Side-chain swaps in a minibinder against a SAM-dependent methyltransferase

The target is a SAM-dependent methyltransferase from Bacillaceae, with the sequence: MTEEIKLSKRLLKVASYLPKGANFADIGSDHAYLACYVCQQDSSAQAIAGEVNKGPLSSALETINKYGLNDVIDARLGDGLAVLQPNEVNQLVIAGMGGALIRSILENGKEKLGNVELIVAQPNVDEKNVRTWYVVNGFKIADEVILEENGHIYEIIVGVRTSDKYQLTEQELLFGPFLLQKKDRLFLEKWKQEKEKLQRVIEQMKQAKVRDTNKIKGFQEQISWIEEVLQDGENGN

The 68-residue minibinder starts from the sequence: MEKLSEKELEELFEEMEEELKDEGNTKGFEEAKALVKDLSEQVPEIFKDKEERKEIFRDIHYVFSRLS

Modelled complex:
Amino acid sequence: MTEEIKLSKRLLKVASYLPKGANFADIGSDHAYLACYVCQQDSSAQAIAGEVNKGPLSSALETINKYGLNDVIDARLGDGLAVLQPNEVNQLVIAGMGGALIRSILENGKEKLGNVELIVAQPNVDEKNVRTWYVVNGFKIADEVILEENGHIYEIIVGVRTSDKYQLTEQELLFGPFLLQKKDRLFLEKWKQEKEKLQRVIEQMKQAKVRDTNKIKGFQEQISWIEEVLQDGENGN
Amino acid sequence: MEKLSEKELEELFEEMEEELKDEGNTKGFEEAKALVKDLSEQVPEIFKDKEERKEIFRDIHYVFSRLS
Repeated sequence: MTEEIKLSKRLLKVASYLPKGANFADIGSDHAYLACYVCQQDSSAQAIAGEVNKGPLSSALETINKYGLNDVIDARLGDGLAVLQPNEVNQLVIAGMGGALIRSILENGKEKLGNVELIVAQPNVDEKNVRTWYVVNGFKIADEVILEENGHIYEIIVGVRTSDKYQLTEQELLFGPFLLQKKDRLFLEKWKQEKEKLQRVIEQMKQAKVRDTNKIKGFQEQISWIEEVLQDGENGN
Repeated sequence: MEKLSEKELEELFEEMEEELKDEGNTKGFEEAKALVKDLSEQVPEIFKDKEERKEIFRDIHYVFSRLS
């Protein structure tokens, strides 16, 4: 009986988007656990596990050896998409990073992505940057998930390559087109927390004798969008 | 109400930078520093307590970390 690979809830959900027979890269792979999990469950899958530092690379190699997956998983040292040759993979996983970093990695290596049909991104913050990069670069959002793990709320944003014209409104970029349509409990909780932080910052700024009125107005506009989204449920009884 | 000294501000910024680097979450840090410095000069009373000024920084940084 082979030893079970234990993934976090968010990484299990990320893995669930990969097709049977996936040929994928896992960027910033966190010791190759995701790649090992996928390839253990699917003998037709193969993966590249990218690590930026030698320590994590060594840990990834140890994990791959432990599960006997050396012939289907390749651990590589490199910064972001530098671990890839052009057109080498069909799917990309990039998780556990801020959205601005994800966008930078994708943009800096986009010449490597010619055969990529699916990107599964899990930004820890700043999801709008990921959605924006998809729209600008020929990917449509095919699904979104919001989930909670260890007191933190996470979003997963699934992009699929399209030749079709695809646009999102600024509100859809901020809130997520799928999450905005569903408005489930975690989505409402996240945006209530976001609104409360914005309100505190605005109140502090309003105490200043010389106010930055343009910045306050911009933050108040974001609050208006959040309030519209939260209106679907009555706050009173 | 007396505003924070430059040393006190520098100590706050160094502590918050270390915290945010440990979390891998430094986007928006420079914008947060600029606003916190401005508020500390104009509204010093909200920055008197050491733990409260850190929470103010965290809220401001969180807001800026989500702007693109």

All structures are predicted, and every change in binding comes from a computational assessment of them rather than from measurement.

For L35F, the model expects binding to fall sharply. L35, on the binder's second helix, rests against the target's M205, and with phenylalanine the binder cannot be placed reliably. Both side chains are hydrophobic, so the difficulty may lie in fitting a broad, rigid ring against the methionine.

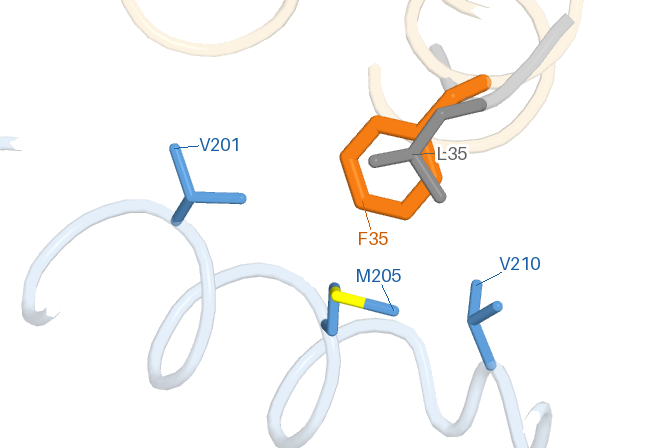
Binder swap L35F beside target residues V201, M205 and V210, with the old side chain in gray, the new one in orange and the target's residues in blue. Each close-up shows one of several predicted models, with close polar atoms joined by dashes; the text goes by what most predictions agree on, which may be fewer bonds.

Applied to the parent sequence, L39K is predicted to disfavor binding. Binder L39, a turn further along the same helix, lies against target Q204. The mutant has no dependable pose, so the cost of putting a charge where leucine packed is only a possible explanation.

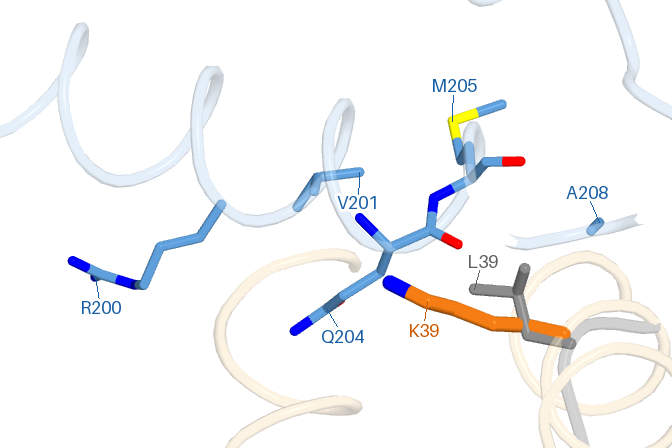
Binder swap L39K, laid onto the parent's pose, near target residues Q204, M205 and A208.

Scoring L39Y+V43Y suggests essentially unchanged binding to the target. Binder Y39 still meets target Q204, while Y43, in the following loop, keeps valine's contact with target Q207 but not with A208. The pose shifts: binder D22 and E23 gain backbone hydrogen bonds to target G98 and L101, and binder K27 leaves target A100 and D126. These gains and losses may offset each other, and neither swap is kept.

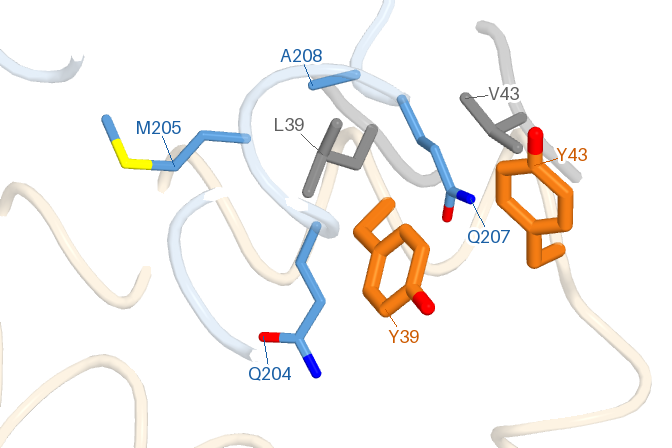
Binder swaps L39Y+V43Y with target residues Q204, M205, Q207 and A208.

Carrying D59W, the modelled complex appears far less stable than that of the parent sequence. D59, on the binder's fourth helix, forms a salt bridge with target R200. Tryptophan removes the charge and adds considerable bulk, and either change could explain why no convincing arrangement of the two proteins emerges.

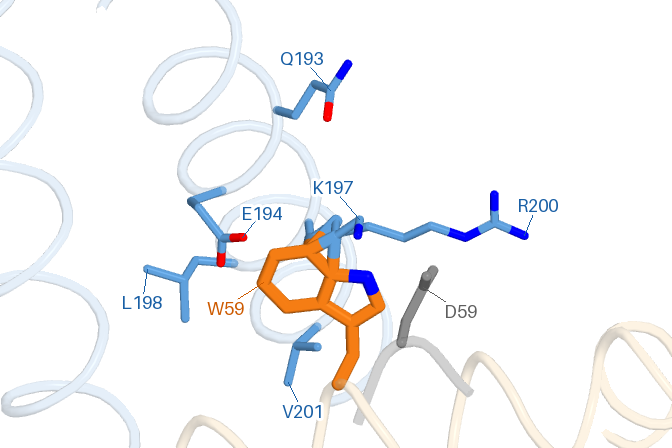
Binder swap D59W among target residues K197, R200 and V201.

Against the target, the L39F mutant is predicted to perform far worse than the parent sequence. Leucine's packing on target Q204 gives way to an uncertain pose. Ring size alone is an inadequate explanation, since tyrosine is tolerated here when accompanied by V43Y, and the contacts do not resolve the difference.

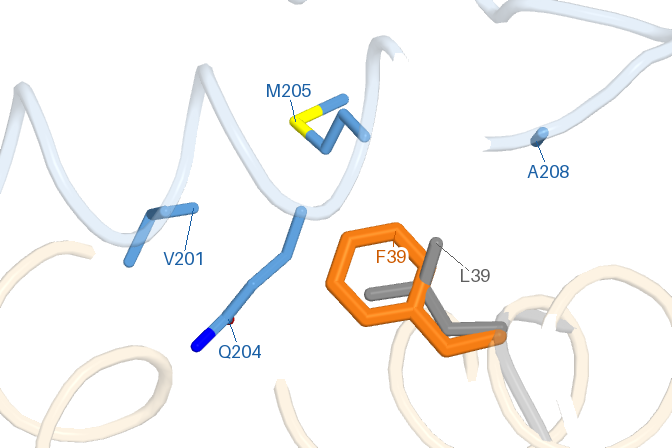
Binder swap L39F, superposed on the parent's pose, with target residues V201, Q204, M205 and A208.

The model flags L35V as probably much looser than the parent sequence. Valine is shorter than leucine and less suited to a helix, and the mutant has no well-defined placement. With both a larger and a smaller hydrophobic residue faring badly, the contact with target M205 seems to depend on leucine's particular reach and shape.

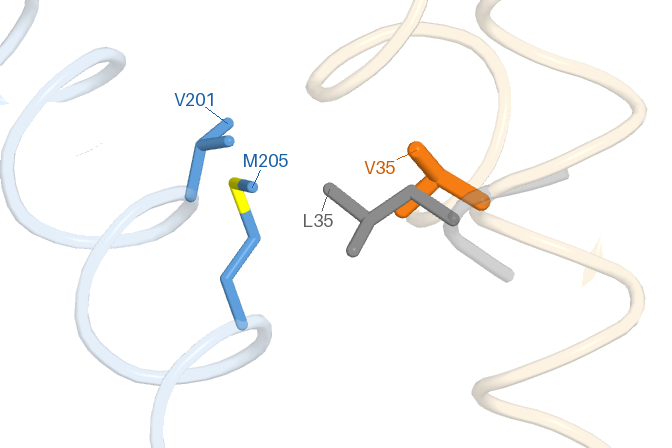
Binder swap L35V next to target residues V201 and M205.

For V43N, binding is expected to rise substantially. Valine in this binder loop lies against target Q207 and A208, whereas asparagine only grazes Q207. The new interactions arise elsewhere: binder E31 forms a salt bridge with target K215, and binder D38 meets target A208 and hydrogen-bonds to the backbone of K209. Binder Q42 gives up its own bond to that backbone, and binder K27 loses target A100 and D126. A polar loop residue may let the second helix settle differently against the target. This mutant becomes the parent sequence.

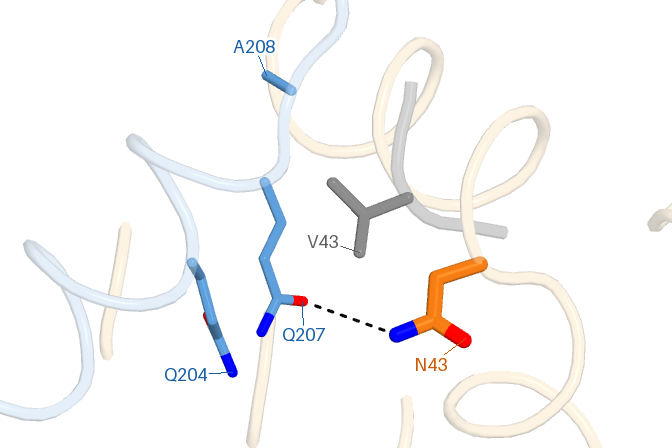
Binder swap V43N with target residues Q204, Q207 and A208.

Applied to this new parent sequence, D38V strongly disfavors predicted binding. Binder D38 sits against target A208 and K209 and hydrogen-bonds to the backbone of K209 and V210, while valine retains only the A208 contact. A carboxylate is a good partner for a loop's exposed backbone amides, and valine's inability to replace it probably accounts for the loss.

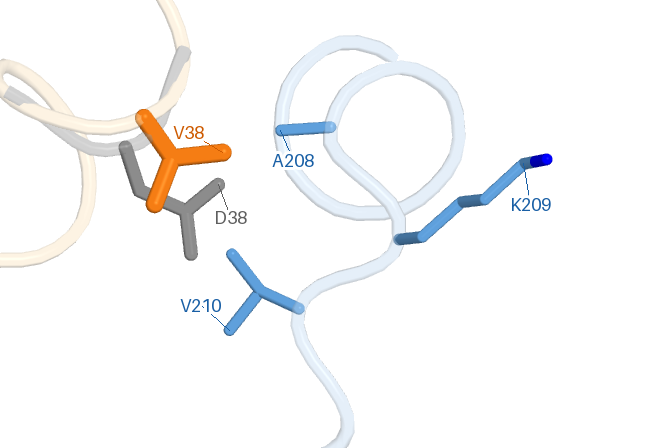
Binder swap D38V beside target residues A208, K209 and V210.

Scoring F64V suggests much poorer binding to the target. F64, on the binder's fourth helix, spans target M205, K215 and F219. Valine is probably too small to cover this patch of methionine, lysine chain and aromatic ring, although the mutant's pose is too uncertain to show it.

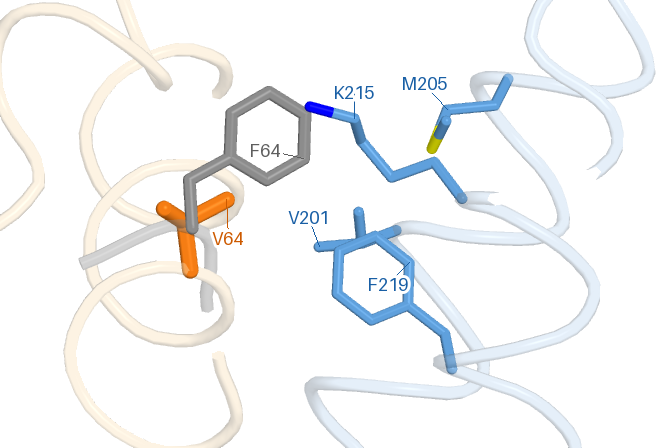
Binder swap F64V among target residues V201, M205, K215 and F219.

With E11K+N25S, the computed complex appears about as stable as that of the parent sequence. Position 11, on the binder's first helix, makes no persistent target contact with either charge. In the binder loop that follows, N25 hydrogen-bonds to target D126, whereas serine merely brushes target A100. That bond seems dispensable, at least in this pairing, and the parent sequence is retained.

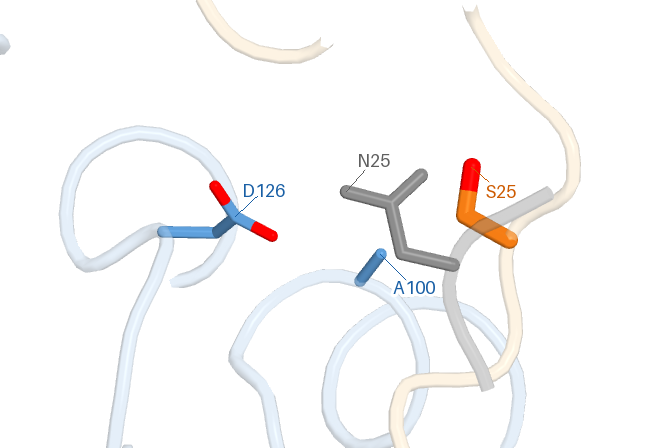
Binder swap N25S near target residues A100 and D126.

The Y62H mutant performs better than the parent sequence in the prediction. On the binder's fourth helix, histidine preserves tyrosine's hydrogen bond to target E194 and its packing on E194 and K197, but drops the contact with target V125. A smaller polar ring may fit more comfortably between these charged residues, though no added contact explains the gain. Y62H is carried forward.

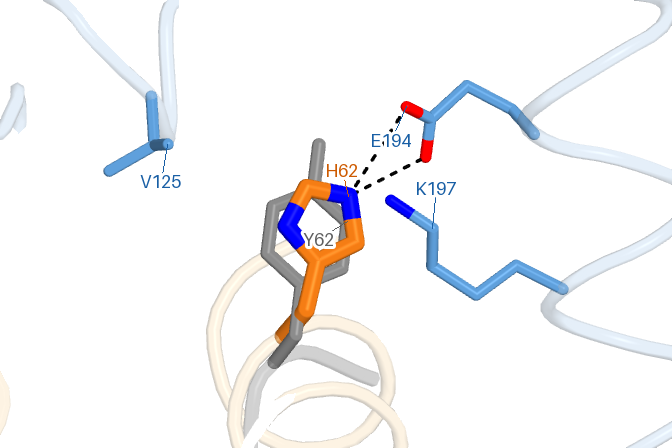
Binder swap Y62H with target residues V125, E194 and K197.

V63I+S68Q is flagged by the model as probably indistinguishable from the parent sequence. Binder I63 touches the same target residues as valine, namely K197, L198, V201 and F219, so this largely hydrophobic site seems to have room for an extra carbon. At the binder's end, Q68 scarcely reaches target N129. Binder N25 and R66 pick up contacts with target A100 and W191, respectively, without evident benefit, and both swaps are set aside.

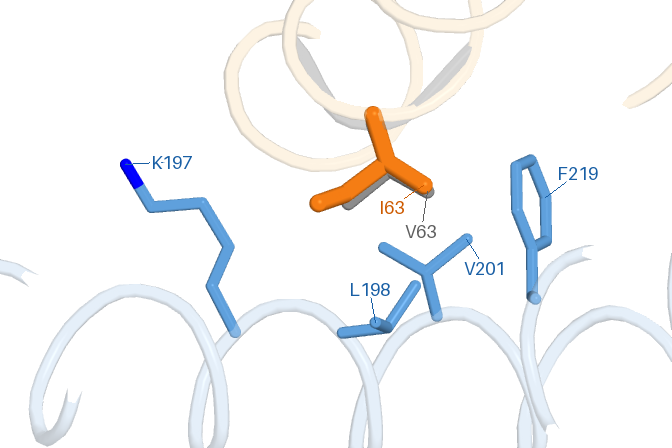
Binder swap V63I among target residues K197, L198, V201 and F219.

For G28A+S40N, the model expects binding to rise. Both positions belong to the binder's second helix, and neither holds a steady target contact before or after. Elsewhere, binder H62 regains target V125 and binder R66 gains target L174 and Q222, while binder D59 and H62 leave target K197. Alanine favors a helix more than glycine does and might steady the fold, but the effects of the two swaps cannot be separated. Both enter the parent sequence.

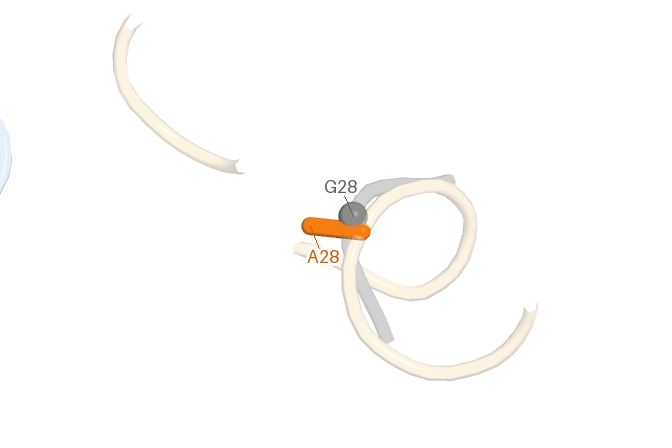
Binder swap G28A, with no target residue close enough to be drawn.

Introduced into that parent sequence, E31M+D38V is predicted to disfavor binding heavily. Binder E31's salt bridge with target K215 is reduced to a glancing methionine contact, and binder V38 touches target V210 without aspartate's backbone hydrogen bonds. A new hydrogen bond from binder S65 to target D126 apparently cannot compensate. Because D38V alone is already very damaging in an earlier parent, the share due to E31M is unknown.

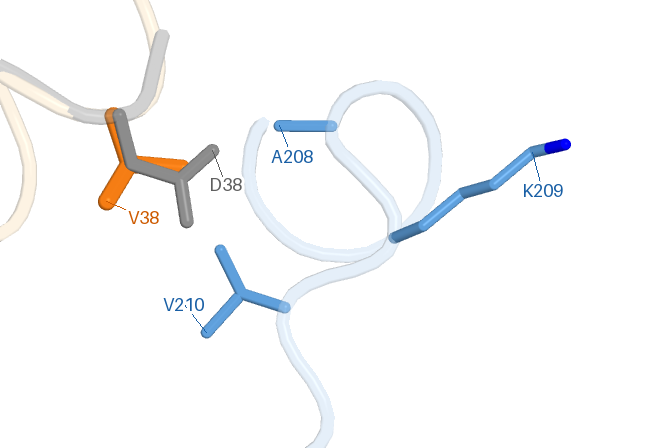
Binder swap D38V in the double mutant, with target residues A208, K209 and V210.

Scoring E23W+D38N suggests poorer binding to the target. On the binder's first helix, tryptophan lies against target N124 and V125 but lacks glutamate's contact with target G98 and its backbone hydrogen bond to L101. Binder N38 still bonds to the backbone of target K209, though no longer to V210. This partial retention could explain why the decline is milder than in the D38V mutants, but neither swap is tested alone and neither is kept.

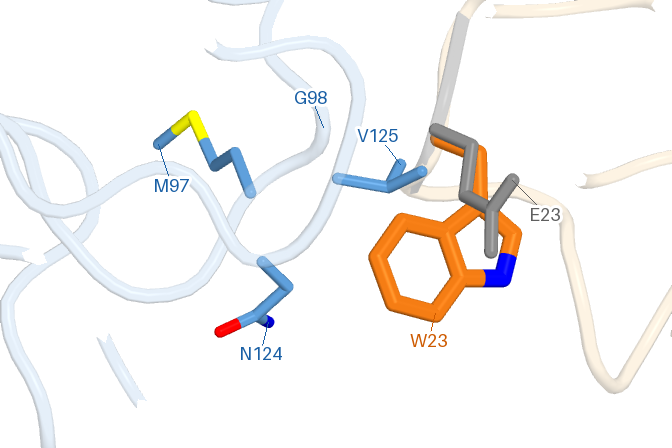
Binder swap E23W near target residues M97, G98, N124 and V125.

The best design overall carries G28A+S40N+V43N+Y62H. It is predicted to bind far better than the starting design, through a confidently modelled interface in which binder N43 now hydrogen-bonds to target Q207.

Its sequence is: MEKLSEKELEELFEEMEEELKDEGNTKAFEEAKALVKDLNEQNPEIFKDKEERKEIFRDIHHVFSRLS

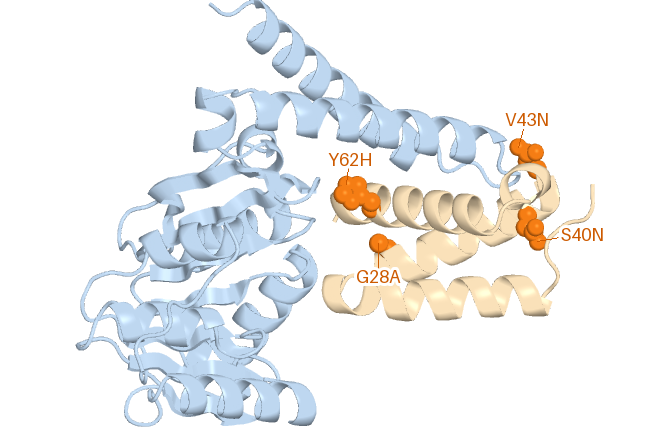
The whole final complex, with the target in pale blue, the binder in pale orange and the side chains changed by G28A+S40N+V43N+Y62H as orange spheres.

For this target, the predictions favor a closely fitted hydrophobic center: leucine at binder position 35 against target M205, phenylalanine at 64 across target M205, K215 and F219, valine or isoleucine at 63, and leucine at 39 beside target Q204. Around it they favor polar partners, chiefly aspartate at binder position 38 for the backbone of target K209 and V210, aspartate at 59 for target R200, and histidine at 62 for target E194. Binder E31 and R66 add salt bridges to target K215 and E194, though their individual value is untested. Asparagine is preferred to valine at binder loop position 43, and binder A28 and N40 are favored as a pair despite making no steady contact. The changes to avoid in the binder are resizing L35, shrinking F64, placing lysine or phenylalanine alone at 39, and trading D38 or D59 for a hydrophobic side chain.